A nanobody against profilin, substitution by substitution

The starting design is a nanobody of 116 residues, modelled against a helical face and the neighbouring loops of a fish profilin (Clupeocephala). Every structure and binding effect here is a model's prediction, and none is an experimental finding.

Target: MADWADYIKVTLKDKLIKDVAVVGFYNNKAVWASKPGGLMAAISPLEVDALVGRDRGILLKMGATVGGQKVLVIRDCMVGSESEPHFVDLRTKGTDGMAITVVQTQKALVVLMGKRGVHAALINNKACAMAHYLKDHGV

Starting nanobody: EVQLVESGGGQVETGGSLRLSCQASGSLQRLSLVAWFRQRPGKEREFVATIRRRGGQTTYGSSVKGRFTISRDNAKSTVYLQMNSLKPEDTAVYYCYALRAIFSSWGQGTQVTVSS

Predicted structure:
Amino acid sequence: MADWADYIKVTLKDKLIKDVAVVGFYNNKAVWASKPGGLMAAISPLEVDALVGRDRGILLKMGATVGGQKVLVIRDCMVGSESEPHFVDLRTKGTDGMAITVVQTQKALVVLMGKRGVHAALINNKACAMAHYLKDHGV
Amino acid sequence: EVQLVESGGGQVETGGSLRLSCQASGSLQRLSLVAWFRQRPGKEREFVATIRRRGGQTTYGSSVKGRFTISRDNAKSTVYLQMNSLKPEDTAVYYCYALRAIFSSWGQGTQVTVSS
């Protein structure tokens, strides 16, 4: 009985956060919850496949996107890593250079984007804490 | 809800040192991360330093790396920011920030003024 709207609302109360989405990655790769009108609400099934797929090279290619935003991979611990959490750290291309972390839970991906100037370490830590919270609640 | 209280701000000459404290209302072990931010006159808040609960990993903003050190004392539920080799551009209100799961908290801030 997760109230996704409250989860998103509480997350967005943090002024460091620009955007958030929770996305299924199994059979239904739909967005389960997101910031209304946010960039990460536009994450596609193909982008999900790139994020969790065995072929890590797809995500490293020039022109890779998440939520339609062109990104560079900074650190990839999503697939083949022996320790949890399983995540990938990304940065949007361009002068804004906003940090994105995607963390895998049992059933979903937590996608978190920081505002301009927010250090990637904070975004990673918060995304991982958010994923841990979902795992504690059966997600 | 975690409450954070900063202290240790004040006036200091260029080249001097200050130690800021951020006392949390509960155990630091419940917080996944504690960080310091600052807001310089006329500017947005900017990242200064962070310390994670797991592993005690620290990270610093480029303008303070090598001069500032973040540390924690779990027994006192306090996170410190040791600021050395202070410069006038370090003049700011310094804020403590903490994460507990999906919840975040800010302190009220403490003023640091570095004179020439």

Numbering runs sequentially along each chain, with no antibody scheme. The binder's Leu33 in CDR1, framework Phe37 and Phe47, and Tyr97 in CDR3 surround the target's Leu122. Tyr97 also hydrogen-bonds to the target's Asp14, while Ser32 and Arg52 bond to its Asn125 and Asn124, respectively. Further along CDR3, Ile102 lies against the target's Tyr7, Val10, Met130 and Tyr133. Each round is compared with the best design so far, the parent.

Round 1 changes the binder's tyrosine 97 to glutamine, and the predicted verdict is strongly destabilizing for binding. Tyrosine both bonds to the target's Asp14 and covers Leu16 and Leu122. With glutamine the model finds no reliable placement, plausibly because a flexible amide cannot replace the ring's broad surface.

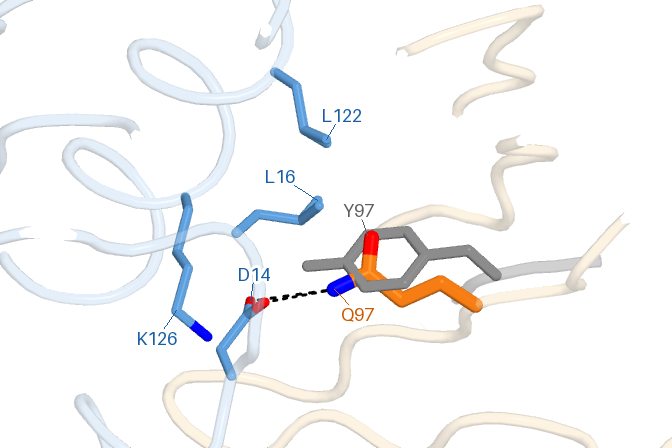
Tyrosine 97 to glutamine beside target Asp14, Leu16 and Leu122, with the old side chain gray, the new one orange and the target's residues blue. In every panel, a dashed line is a polar contact in that particular model; the text goes by what most predictions agree on, which may be fewer bonds.

In round 2, serine 104 to glutamate produces no net change in predicted binding. Serine rests against the target's Asp14. Glutamate adds a hydrogen bond to that residue's backbone and a salt bridge to Lys126, but brings its negative charge close to the aspartate's. The effects may cancel, and the parent stays.

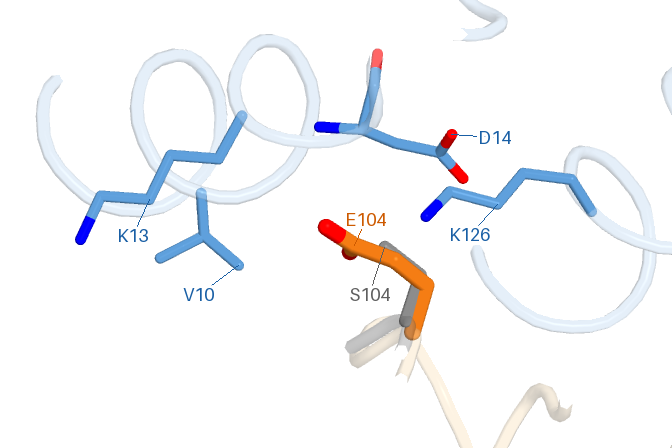
Serine 104 to glutamate, with target Asp14 and Lys126.

Round 3, threonine 59 to lysine, has a computed affinity similar to the parent's. Threonine touches the target's His119 and Ala121; lysine keeps only His119, and the binder's Arg52 slips off Asn125. These contacts seem to matter little, and lysine is not adopted.

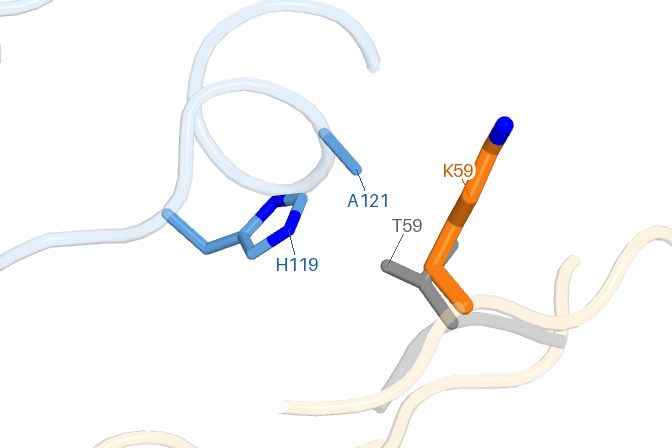
Threonine 59 to lysine, with target His119 and Ala121.

Here is what arginine 52 to glutamate and threonine 59 to glutamine do in round 4: they raise predicted affinity greatly. Position 52 trades a hydrogen bond to the target's Asn124 for one to Asn125, whose amide is a natural donor to a carboxylate. Gln59 keeps His119 and gives up Ala121. The new bond may help, but neither substitution is tested alone. The pair becomes the parent.

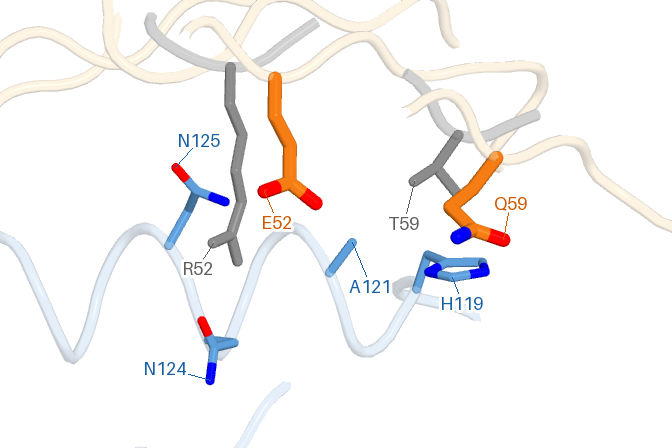
Arginine 52 to glutamate and threonine 59 to glutamine, with target His119, Ala121, Asn124 and Asn125.

Round 5 combines leucine 33 to alanine with tyrosine 97 to isoleucine, and is predicted to be severely destabilizing for binding. Both original side chains cover the target's Leu122, and no dependable complex emerges without them. Shrinking both probably strips that leucine's cover, though the blame cannot be divided.

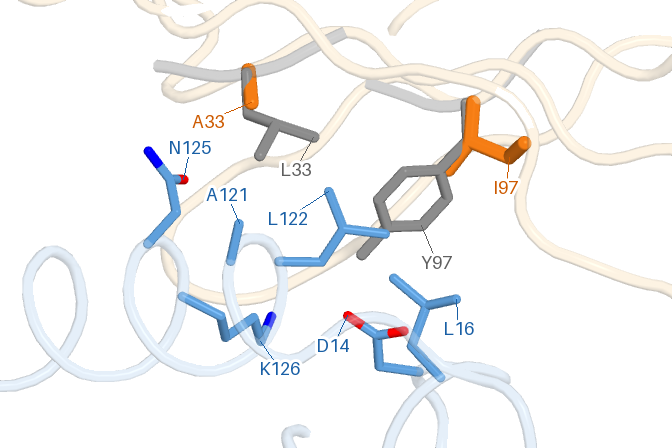
Leucine 33 to alanine and tyrosine 97 to isoleucine, with target Asp14, Leu16, Leu122 and Asn125.

Introduced in round 6, isoleucine 102 to proline produces a large loss in modelled binding. Proline meets the target's Tyr7, Val10 and Tyr133, but loses isoleucine's contact with Met130 and its backbone hydrogen bond to Lys126. The binder's Ala101 picks up Ala129 and Met130, which does not compensate. Proline's rigid ring may distort the loop.

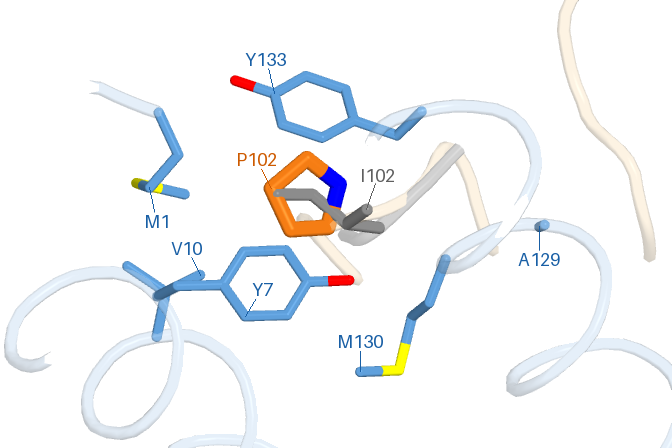
Isoleucine 102 to proline, with target Tyr7, Val10, Met130 and Tyr133.

Round 7, serine 104 to lysine, has far lower predicted affinity. In this parent serine hydrogen-bonds to the target's Asp14, whereas the lysine variant cannot be placed with confidence. An aspartate might seem to invite lysine, but the target's Lys126 is also close and may repel it, which would fit the tolerance of glutamate.

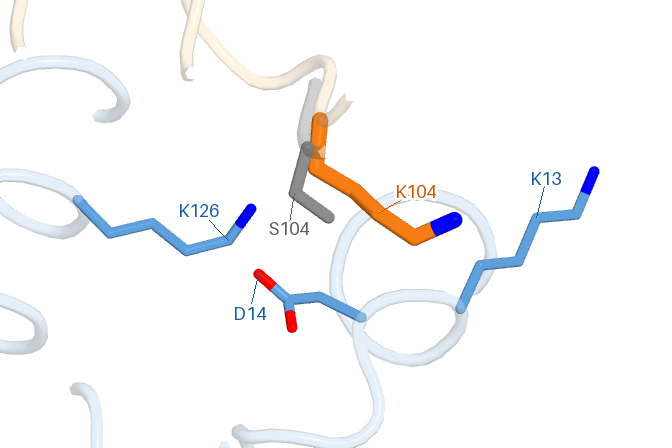
Serine 104 to lysine, with target Lys13, Asp14 and Lys126.

What does serine 104 to threonine do in round 8? It lowers computed affinity. Threonine still touches the target's Asp14 but loses the hydrogen bond, and the binder's Tyr97 stops packing against that aspartate. The added methyl group may turn the hydroxyl away.

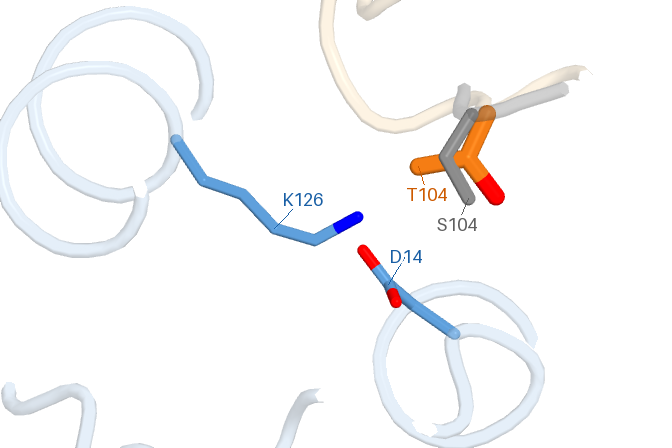
Serine 104 to threonine, with target Asp14 and Lys126.

Round 9 changes tyrosine 97 to valine, and the predicted verdict is destabilizing. Valine only grazes the target's Leu16, giving up Asp14 and Leu122. The binder's Ala35 now meets Leu122 and Trp106 meets Lys15, while Ile102 leaves Val10. Nonpolar character alone seems insufficient without tyrosine's reach and hydroxyl.

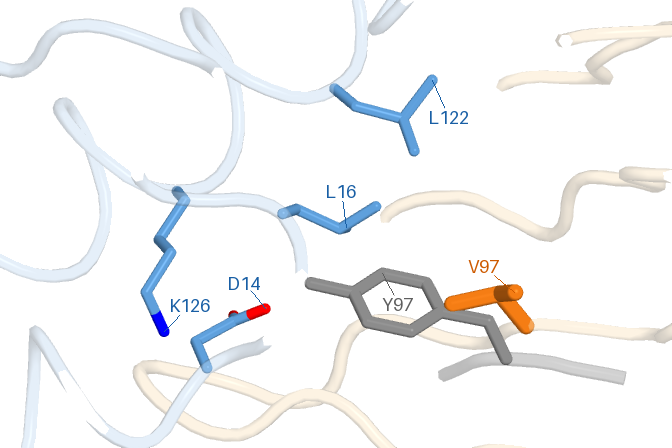
Tyrosine 97 to valine, with target Asp14, Leu16 and Leu122.

In round 10, serine 32 to arginine with tyrosine 97 to aspartate produces a large predicted loss. Ser32 only brushes the target's Asn125 in the parent, and the variant has no convincing bound arrangement. Aspartate would put a charge beside the target's leucines and Asp14. That could suffice, so arginine's effect remains unknown.

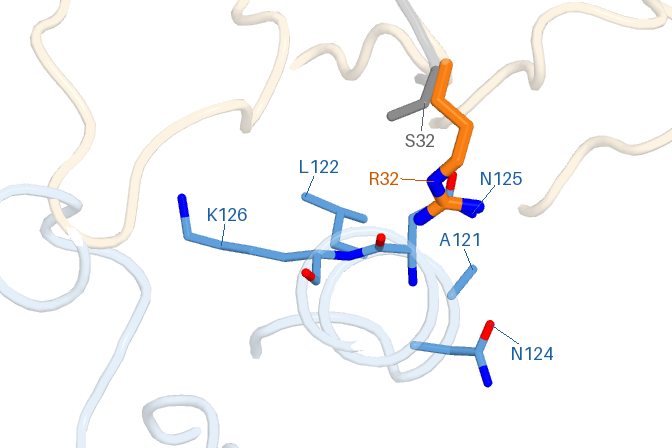
Serine 32 to arginine, laid onto the earlier design's pose, with target Asn124 and Asn125.

Round 11, leucine 33 to phenylalanine, has much lower modelled affinity. The ring still meets the target's Leu122 and Asn125, but elsewhere the binder's Phe47 loses Leu122, Gln59 loses His119, and Leu99 loses Asn125. The extra bulk probably props the surfaces apart.

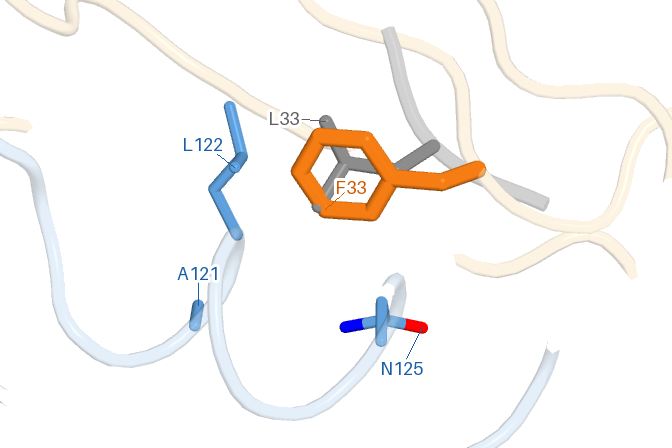
Leucine 33 to phenylalanine, with target Ala121, Leu122 and Asn125.

Round 12 returns glutamine 59 to threonine and changes leucine 99 to glutamine, which together raise predicted affinity. Position 59 touches the target's His119 either way. Leu99 lay against Asn125 and Lys126; glutamine keeps the Lys126 contact and hydrogen-bonds to the backbone of Leu122 and Lys126. An amide plausibly suits this polar stretch, though the two substitutions are not separated. Both pass into the parent.

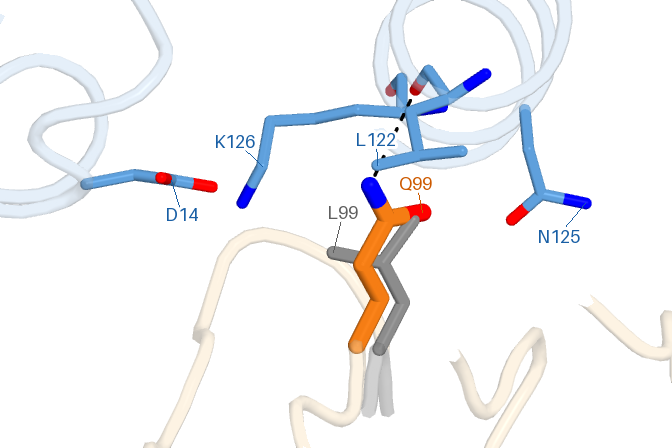
Leucine 99 to glutamine, with target Leu122, Asn125 and Lys126.

Round 13 pairs threonine 50 to aspartate with tyrosine 97 to valine, and the computed verdict is strongly destabilizing. Both original residues touch the target's Leu122, and the model no longer settles on a complex. Valine alone did less harm in an earlier parent, so a charge beside Leu122 may add to the damage.

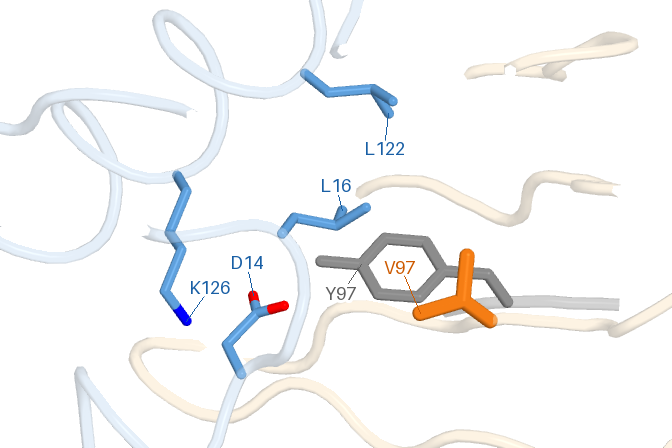
Tyrosine 97 to valine, with target Asp14, Leu16 and Leu122.

Introduced in round 14, phenylalanine 103 to leucine produces a gain in predicted binding. Phenylalanine rests on the target's Val10, while leucine only skims Val10 and Lys126. The contacts do not explain the gain. Leucine is carried forward.

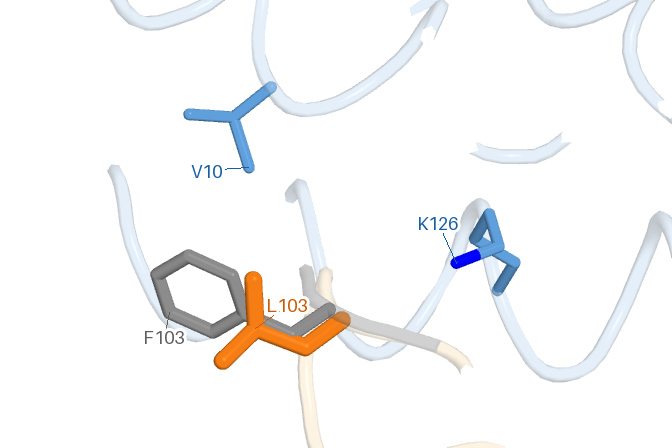
Phenylalanine 103 to leucine, with target Val10 and Lys126.

Round 15, tyrosine 97 to glycine, has far lower predicted affinity. Nothing is left of the side chain that reached the target's Asp14, Leu16 and Leu122, and no trustworthy placement is found. A cavity and a looser backbone are likely causes.

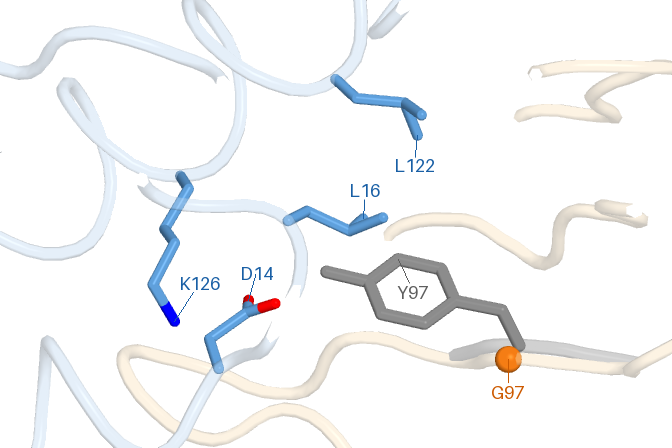
Tyrosine 97 to glycine, with target Asp14, Leu16 and Leu122.

In round 16, glycine 56 to aspartate keeps modelled affinity about the same. Neither residue makes lasting contact with the target, so this CDR2 position probably faces solvent. The parent keeps glycine.

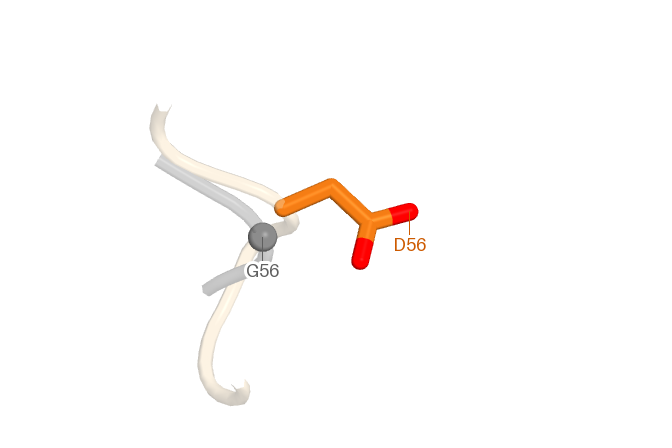
Glycine 56 to aspartate, with no target residue close enough to draw.

Round 17 changes arginine 100 to serine, and the predicted verdict is stabilizing. Arginine has no persistent target contact, whereas serine's backbone hydrogen-bonds to the target's Lys126. The binder's Ser32 gains a backbone bond to Asn125, Glu52 packs against Asn125, and Thr59 shifts from His119 to Ala121, while Phe37 leaves Leu16 and Ile102 leaves Val10. The benefit seems indirect, perhaps a resettling of the loop, and serine is kept.

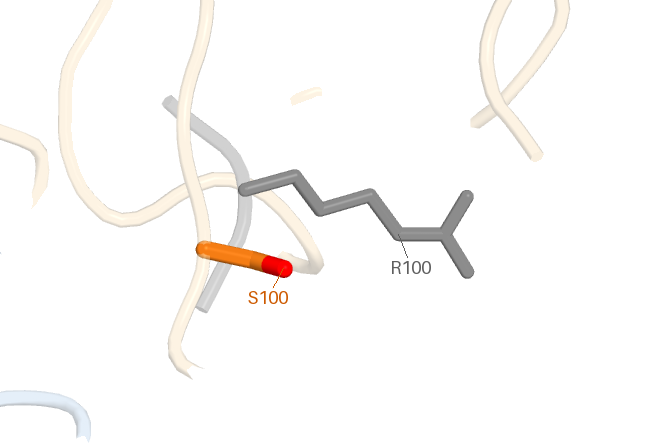
Arginine 100 to serine, with no target residue close enough to draw.

This is the best design overall, carrying arginine 52 to glutamate, leucine 99 to glutamine, arginine 100 to serine and phenylalanine 103 to leucine. It is predicted to bind far better than the start, with a confidently modelled interface.

Final nanobody: EVQLVESGGGQVETGGSLRLSCQASGSLQRLSLVAWFRQRPGKEREFVATIERRGGQTTYGSSVKGRFTISRDNAKSTVYLQMNSLKPEDTAVYYCYAQSAILSSWGQGTQVTVSS

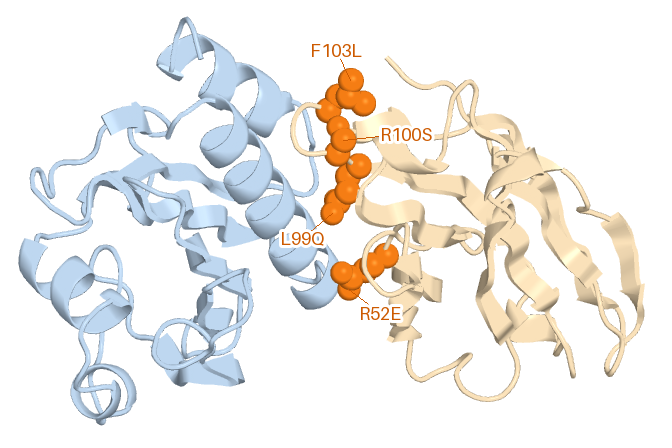
The whole final complex, with the target pale blue, the binder pale orange and the side chains that differ from the start as orange spheres.

The predictions favor a closely fitted nonpolar cover for the target's Leu122 and Leu16, supplied by the binder's Leu33, Phe37, Phe47, Tyr97 and Trp106. Tyr97 beats every replacement tried and shares the target's Asp14 with a small hydrogen-bonding Ser104. Around the target's Asn125 and Lys126, they favor polar partners: Ser32, Glu52, Gln99 and the CDR3 backbone, with serine at 100 and leucine at 103. Ala101 and Ile102 provide nonpolar contact near the target's Tyr7 and Tyr133. Binder positions 56 and 59 appear forgiving. The changes to avoid are a smaller residue at 97, an aromatic ring at 33, proline at 102, lysine or threonine at 104, and probably any negative charge against the target's Leu122.